# Fitting a helical minibinder to a DUF600 protein

A phenylalanine sits in a loop of our target, a DUF600 family protein from Flavobacteriales, beside strands that mix aromatic and charged side chains. This patch is the site for a 65-residue, three-helix minibinder.

Target sequence: MNDFSTHIYNQIVEALPDLVDLQKKNTELLEFHIENEYKSTFGDLYIQTSDDDKIWIKSSFPFTTYEVDSVEELLYILEGLLFNQLFWVISYDDGDWDDTFLMLKDQEIKTEEGFTYKILSWNGKNDKVINA

Starting binder: QSPREYVAENEERLIEEIAEAQGVEPDDFEREFYRDSLENLAKQAEEFGGDPEQHIKEIKKKFGI

Computed backbone of the complex, before any changes:
């Protein structure tokens, strides 16, 4: 791994030691695949670095590729998702996929008439559908 | 044809279309991510009533295709 990716790896495993063995071997970039062992509707997480020192959190469901601005933001989102303190929200406008965004566990969603919101937690225990 | 059957029959082509739009040759890690995403989209399309081909078009659009 290059120096930037090695730094990001070390920060992840310092905060989340159970992830130490998830990095693919003999790669130039960080390639972390976190399988969702709960088998909830929330899919797997994929964490990558790029050649230009960008950091990505990717979710297989909801489909999203989320660029973070720092390792601090990476850990906030990653820990938040894995410990069920942050959720994905998928909004649908009359059945058409509109947006995907993060919410805090206790946050109220501002709803719009005709929208549906699907809330997904890592362990599935906070999953909810809101038809507005 | 069901959304899951559509994705199963077209999975490699769909992965290559997404990768081509990104202007890169995906490695095994990126292929795994795209495959996982397509399979989840098909599953949700059956449960939520969406069209997986339409969802794939929207994904491509987000990547600038």
């Amino acid at each position: 791994m290059n120096d930037f990716s090695t730094h990001i790896y070390n920060q992840i495993v310092e905060a989340l030691p159970d992830l130490v063995d998830l990095q693919k071997k003999n790669t130039e970039l960080l390639e972390f695949h976190i399988e969702n062992e709960y088998k909830s509707t929330f899919g797997d997480l994929y964490i990558q670095t790029s050649d230009d020192d960008k950091i990505w959190i990717k979710s297989s469901f909801p489909f999203t590729t989320y660029e973070v601005d720092s390792v601090e933001e990476l850990l906030y989102i990653l820990e938040g998702l894995l410990f069920n303190q942050l959720f994905w929200v998928i909004s649908y406008d009359d059945g058409d996929w509109d947006d995907t965004f993060l919410m805090l566990k206790d946050q109220e969603i501002k709803t719009e008439e005709g929208f549906t919101y699907k809330i997904l937690s890592w362990n599935g225990k906070n999953d909810k559908v809101i038809n507005a | 044809q069901s959304p899951r059957e559509y994705v199963a029959e077209n999975e490699e082509r769909l992965i290559e279309e997404i990768a081509e739009a990104q202007g890169v040759e995906p490695d095994d890690f990126e292929r795994e991510f795209y495959r996982d995403s397509l399979e989840n989209l098909a599953k949700q399309a059956e449960e939520f009533g969406g069209d997986p081909e339409q969802h794939i078009k929207e994904i491509k659009k987000k990547f600038g295709i």

That loop residue is target Phe63. The binder's second helix runs past it, reaching from target His33 and Tyr46 at one end to Tyr92 and Lys118 at the other, while the third helix approaches target Trp97. All structures and outcomes here are computed predictions, and none has been verified by measurement.

Each step makes one or more substitutions in the template, the best design up to that point, and is compared with it. Substitutions always refer to the binder.

## Step 1: Q44E

With Q44E, the modelled complex seems more tightly bound. Binder Gln44, on helix 2, rests against target Phe61 and hydrogen-bonds to target Lys118. Glutamate is similar in size but negatively charged, and it forms a salt bridge with that lysine. It keeps the Phe61 contact and adds packing and a hydrogen bond with target Tyr92, while binder Asn40 gains a hydrogen bond to target Ser60. The charge pairing probably contributes to the gain, and Glu44 enters the template.

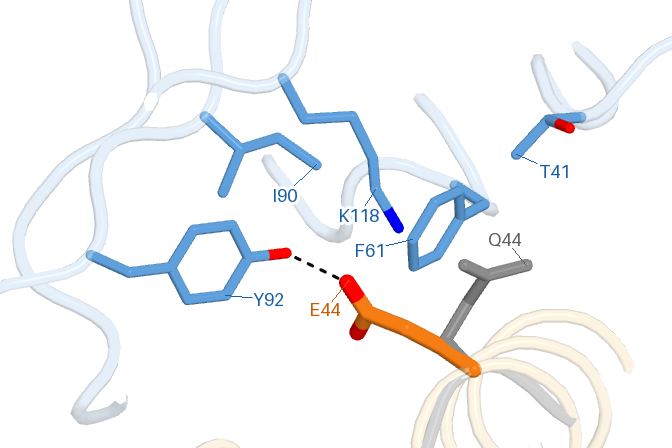
Q44E, with the old side chain in gray, the new one in orange, and target residues including Phe61, Tyr92 and Lys118 in blue. Throughout, dashed lines are the polar contacts of just the one model drawn; the discussion ignores those that don't recur across predictions.

## Step 2: F29N + F48E + E58K

Following F29N + F48E + E58K, the complex is predicted to be far less stable. In the template, binder Phe29 lies across target Glu31, Phe32, His33, Tyr46 and Gln48, binder Phe48 meets target Tyr92, and binder Glu58 has no lasting partner. The variant cannot be placed reliably on the target. Losing both rings is a plausible cause, though the individual effects cannot be separated.

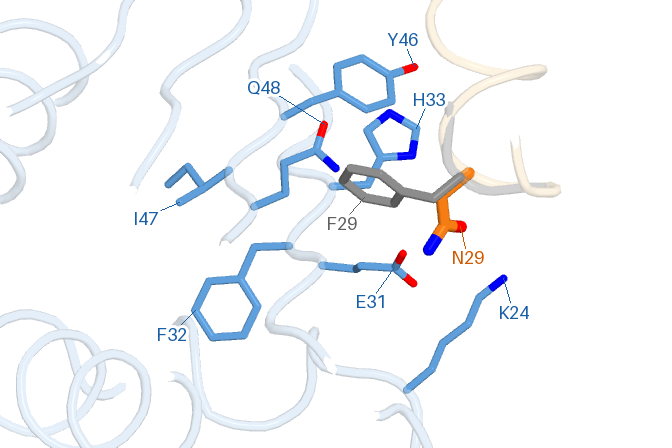
F29N, with the variant laid onto the earlier pose beside target Glu31, Phe32, His33 and Tyr46.

## Step 3: F29N

Variant F29N has lower predicted affinity than the template. Asn29 touches target Lys24 and Glu31, with hydrogen bonds from its own backbone to Glu31 and to the backbone of target Phe32. Binder Glu30 also gains polar links to target Gln48 and Lys58. These apparently cannot replace the ring's packing against target His33, Tyr46 and Gln48. The penalty is smaller than in step 2, suggesting that the other substitutions there add harm.

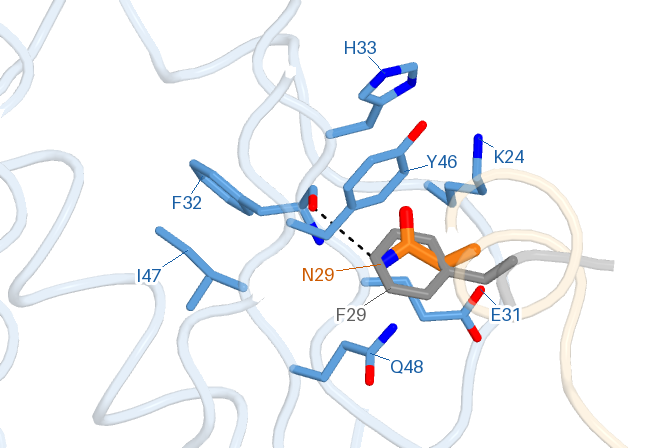
F29N among target Lys24, Glu31, Phe32, His33, Tyr46 and Gln48.

## Step 4: D36H

Versus the template, D36H is predicted to bind worse. Binder Asp36, midway along helix 2, hydrogen-bonds to target Tyr46 and Ser60, but lies near the like charge of target Asp44. Histidine bonds to Asp44 and Ser60 while losing the bond to Tyr46, and binder Phe33 loses touch with target Thr65. Any relief from charge repulsion seems too small to offset the disturbance.

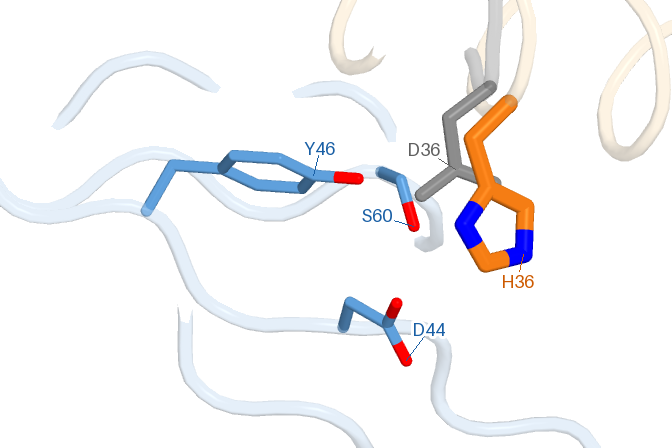
D36H beside target Asp44, Tyr46 and Ser60.

## Step 5: F29M + F63L

Computed binding strength for F29M + F63L is far lower than for the template. Met29 reaches the same target residues as the ring it replaces, and Leu63, on helix 3, still meets target Phe63. Elsewhere, binder Glu32 parts from target Tyr46, and binder Leu41 from target Phe63. These modest changes hardly explain so large a drop, although flat rings may fit more snugly than their aliphatic replacements.

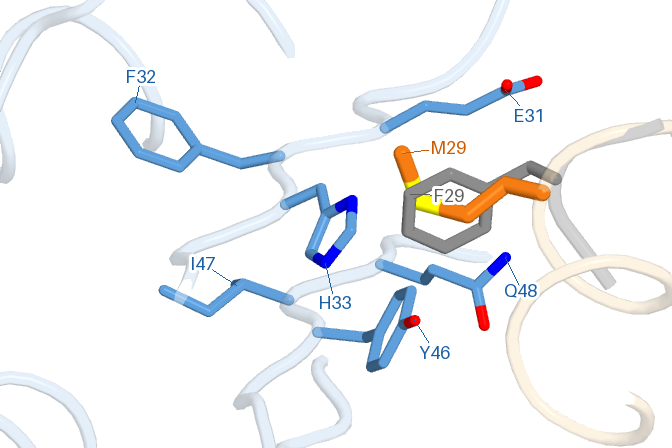
F29M against target Glu31, Phe32, His33, Tyr46 and Gln48.

## Step 6: F33S

With F33S, the predicted complex is much more loosely bound. Binder Phe33, on helix 2, nestles where the target's strands meet a loop, touching Tyr46, Lys58, Ser59, Ser60, Phe63 and Thr65. With serine, no dependable binding arrangement emerges. This lone substitution shows how much the position matters, most likely because a small polar side chain cannot fill the space that the ring occupies.

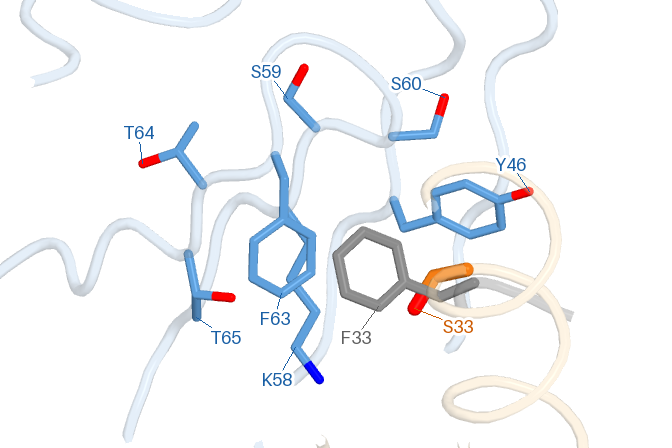
F33S surrounded by target Tyr46, Lys58, Ser60, Phe63 and Thr65.

## Step 7: D36N

Following D36N, the modelled complex is far less stable. Asparagine keeps aspartate's shape without its charge, retains the hydrogen bonds to target Tyr46 and Ser60, and adds one to target Asp44. Binder Phe33 and Leu41 lose contact with target Thr65 and Phe63, respectively. The local bonds look favorable and do not account for the result. Asp36 stays.

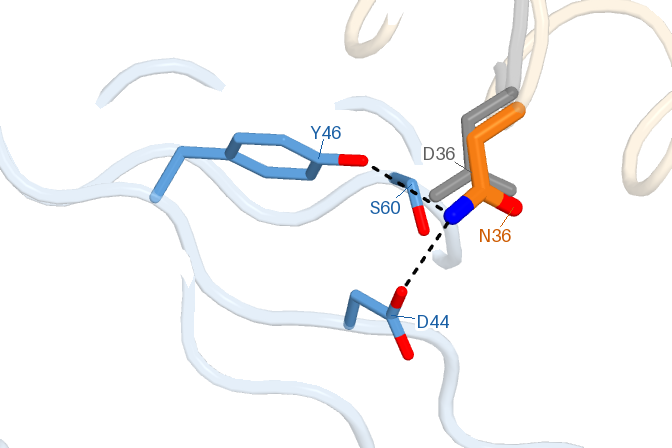
D36N with target Asp44, Tyr46 and Ser60.

## Step 8: F33N + K62Y

Variant F33N + K62Y has much lower computed affinity than the template, and its position on the target is uncertain. It trades the binder's Phe33 ring for a small amide, and puts a bulky ring where binder Lys62 lies against target Phe63 and Trp97. Step 6 makes position 33 the likelier culprit, but tyrosine's own effect is unknown.

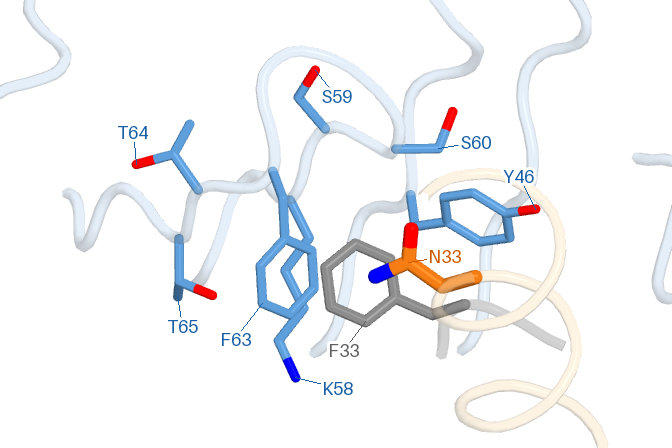
F33N near target Tyr46, Lys58, Ser60 and Phe63.

## Step 9: E32V + F63L

Versus the template, E32V + F63L is expected to bind about equally well. Val32 leans on target Tyr46 as the glutamate does, and Leu63 preserves contact with target Phe63. Binder Glu30 gains a salt bridge to target Lys58, while binder Leu41 and Phe48 lose their packing. The template is unchanged. Since F63L is tolerated here, suspicion for step 5 shifts toward F29M, unless valine is masking a cost.

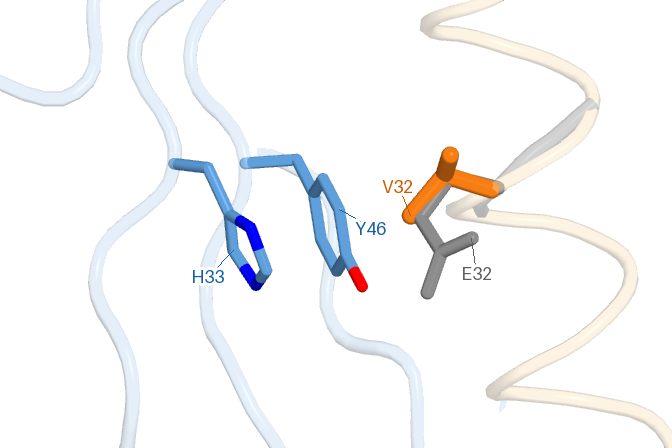
E32V next to target His33 and Tyr46.

## Step 10: E30L + S37Q

Predicted binding strength for E30L + S37Q falls far below the template's. On helix 2, Glu30 only grazes target Gln48, and little Ser37 sits against target Phe63. The variant has no trustworthy bound structure to inspect. Glutamine might crowd the target loop, or leucine might suit its polar surroundings poorly.

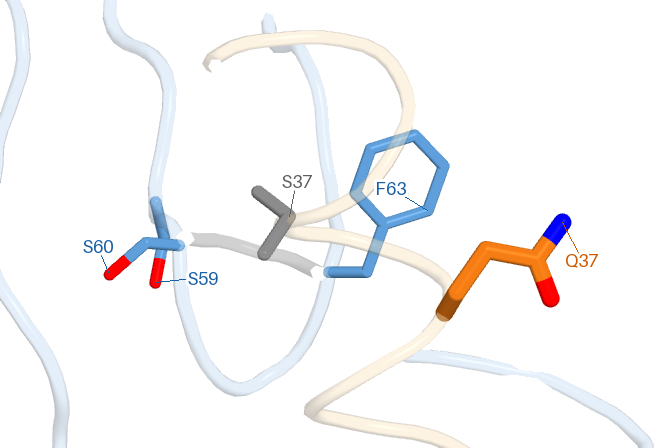
S37Q, with the variant laid onto the earlier pose near target Ser59, Ser60 and Phe63.

## Step 11: D27E + F33D + L41Q

With D27E + F33D + L41Q, the computed complex seems far more loosely bound, and no convincing placement is found. The binder's loop position 27, close to target Glu31 in the template, stays negative. Binder Phe33 and Leu41, which both touch target Phe63, become polar. Burying a carboxylate in place of a ring is probably costly, though that change is not tested alone.

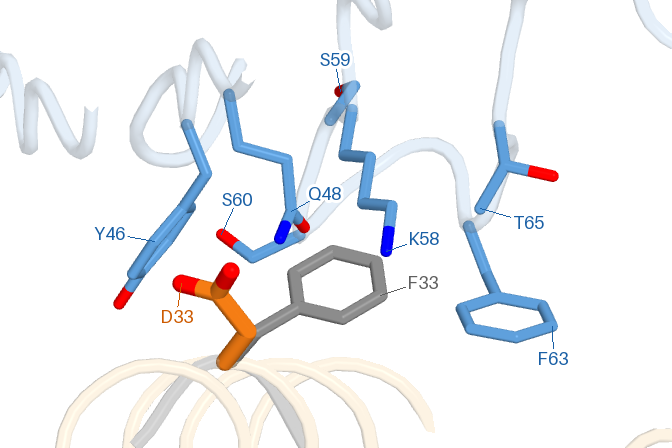
F33D, with the variant laid onto the earlier pose among target Tyr46, Lys58, Ser60 and Phe63.

## Step 12: K62V

Following K62V, the complex is predicted to be more stable. This helix 3 position touches target Phe63 and Trp97 both before and after. Valine offers those rings a compact, uncharged surface, which plausibly suits them better than flexible lysine.

Nearby, binder Tyr34 reaches target Phe63, and binder Ser37 and Lys61 hydrogen-bond to the backbones of target Ser60 and Trp97, respectively. Some contacts lapse, including the hydrogen bond from binder Glu44 to target Tyr92. Val62 joins the template.

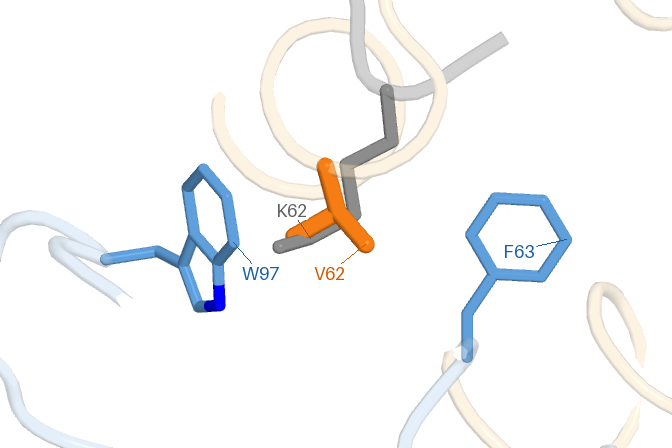
K62V against target Phe63 and Trp97.

## Step 13: F29H + Q54R

Variant F29H + Q54R has far lower predicted affinity than the template. His29 holds on to target Glu31, Tyr46 and Gln48 but gives up Gln23, Phe32 and His33. On helix 3, Arg54 turns a glancing contact with target Asp96 into a salt bridge, and binder Glu30 pairs with target Lys58. The new charge pairs do not rescue the variant. The smaller, more polar ring is a reasonable suspect, given step 3.

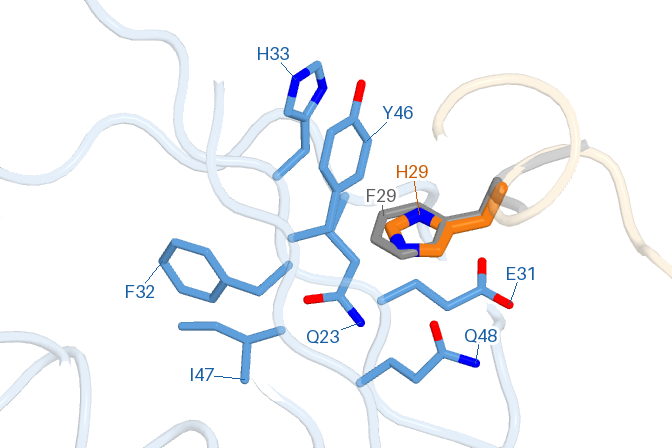
F29H with target Gln23, Glu31, Phe32, His33, Tyr46 and Gln48.

## Step 14: D36H + N40L

Versus the template, D36H + N40L is modelled to bind about as well. This time His36 keeps aspartate's hydrogen bonds to target Tyr46 and Ser60 while adding one to Asp44. Leu40 exchanges asparagine's hydrogen bond to target Ser60 for packing and stays against target Phe61. Leucine may offset the histidine penalty of step 4, but the template has also changed since then. Neither substitution is kept.

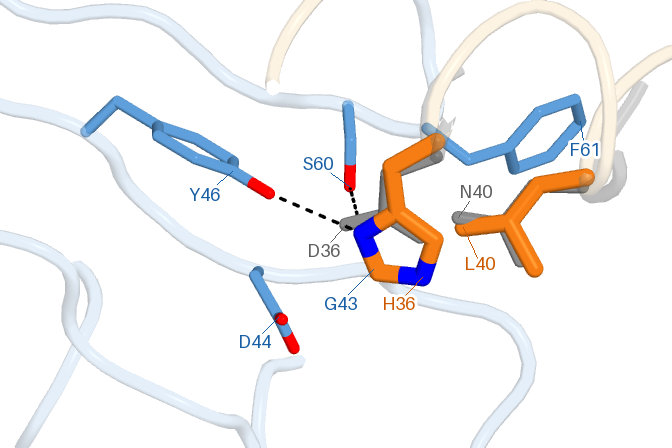
D36H + N40L beside target Asp44, Tyr46, Ser60 and Phe61.

## Step 15: F48M + E58M

Computed binding strength for F48M + E58M is higher than for the template. Binder Phe48, which by now rests on target Lys118, gives way to a methionine against target Tyr92. Met58 touches target Trp97, as Glu58 does in this template. Binder Lys61 gains a salt bridge to target Asp96, while binder Ser37 loses its bond to the target backbone. Flexible, nonpolar methionine often fits well against aromatic rings, which may help at either position. Both are carried forward.

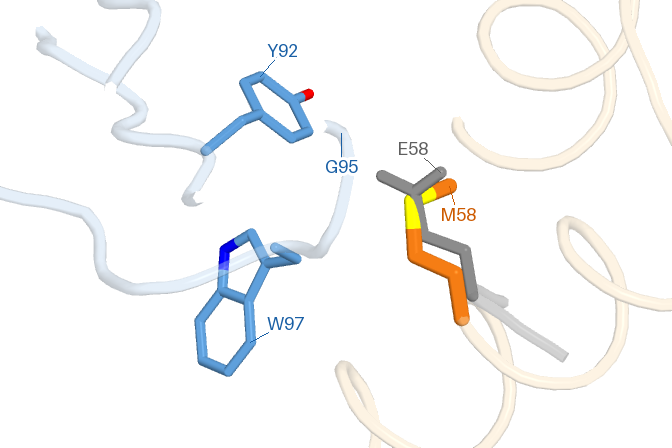
E58M with target Tyr92, Gly95 and Trp97.

## Step 16: E11A + G50K + P52E

With E11A + G50K + P52E, the modelled complex seems more tightly bound. Unlike the glycine before it, Lys50 in the binder's loop engages the target, hydrogen-bonding to the backbone of Gly95. Binder positions 11 and 52, on helices 1 and 3, make no persistent contact before or after.

Binder Met48 also reaches target Gly95, and binder Glu44 regains its bond to target Tyr92, but binder Met58 leaves target Trp97 and the Lys61 salt bridge disappears. The gain could come from the new contacts or from effects within the binder's fold. All three substitutions are kept.

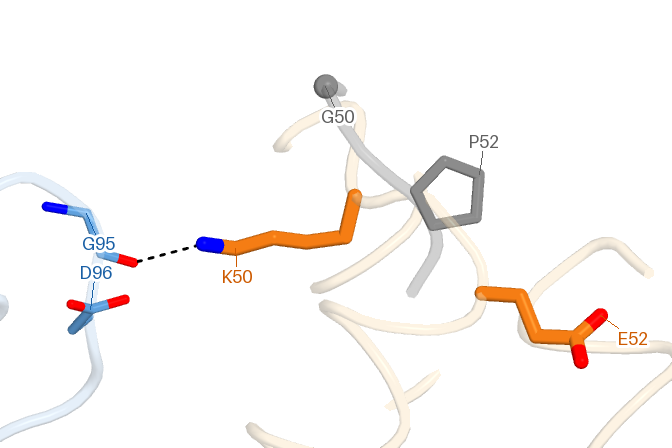
G50K + P52E near target Gly95 and Asp96, with the old binder laid onto the new pose.

## Step 17: Q22R + E32R + F33S

Following Q22R + E32R + F33S, the predicted complex is much less stable. Arg22, on helix 1, settles against target Phe63, which the glutamine only brushes, whereas Arg32 loosens its position's contact with target Tyr46. Ser33 retains only Tyr46 from the ring's broad footprint, and binder Glu30 and Asp36 lose hydrogen bonds to target Gln48 and Ser60, respectively. Judging from step 6, F33S could be enough to explain the drop. The template stands.

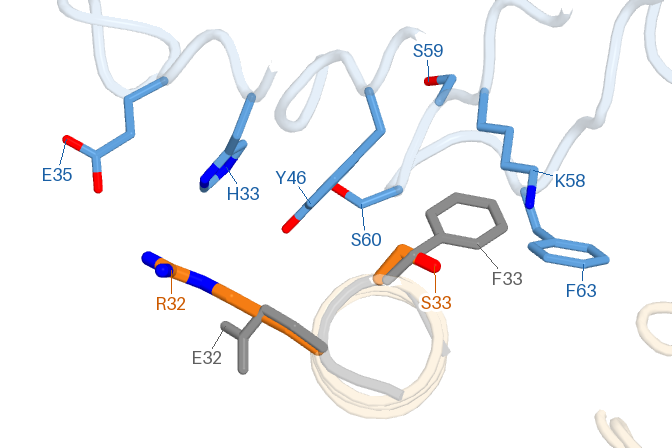
F33S + E32R among target His33, Tyr46, Lys58, Ser60 and Phe63.

## The resulting design

The best design overall comes from step 16 and carries E11A + Q44E + F48M + G50K + P52E + E58M + K62V. It is predicted to bind far better than the start, with a confidently modelled interface.

Final binder: QSPREYVAENAERLIEEIAEAQGVEPDDFEREFYRDSLENLAKEAEEMGKDEEQHIKMIKKVFGI

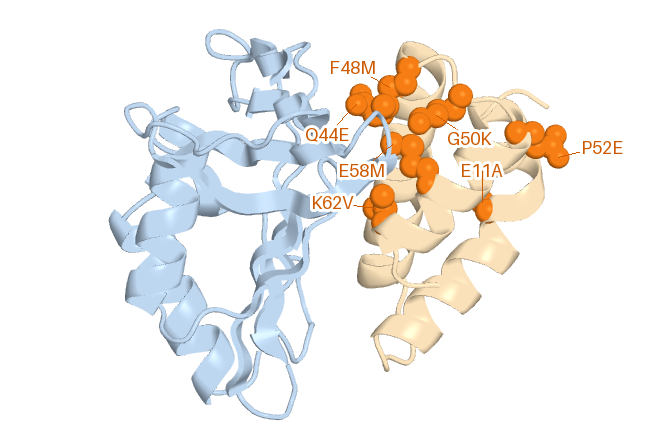
The whole final complex, with the target in pale blue, the binder in pale orange, and side chains that differ from the start as orange spheres.

## What this target wants from a binder

The predictions favor an interface anchored by two phenylalanines on helix 2: Phe29 over the target strands around His33 and Tyr46, and Phe33 between target Tyr46 and Phe63. Further along, they favor aspartate at binder position 36, bonded to target Tyr46 and Ser60, and glutamate at 44, paired with target Lys118. On helix 3, compact, nonpolar valine at 62 suits target Phe63 and Trp97.

Methionines at binder positions 48 and 58 and lysine at 50 are favored too, though only as members of groups. Binder positions 32 and 63 tolerate valine and leucine together.

The predictions argue most clearly against small polar or charged side chains at binder position 33 and against replacing Phe29. They also disfavor E30L + S37Q, and changing Asp36 alone to asparagine or histidine despite its negative neighbor. On this surface, an added hydrogen bond or salt bridge appears to be poor compensation for losing a well-seated anchor ring.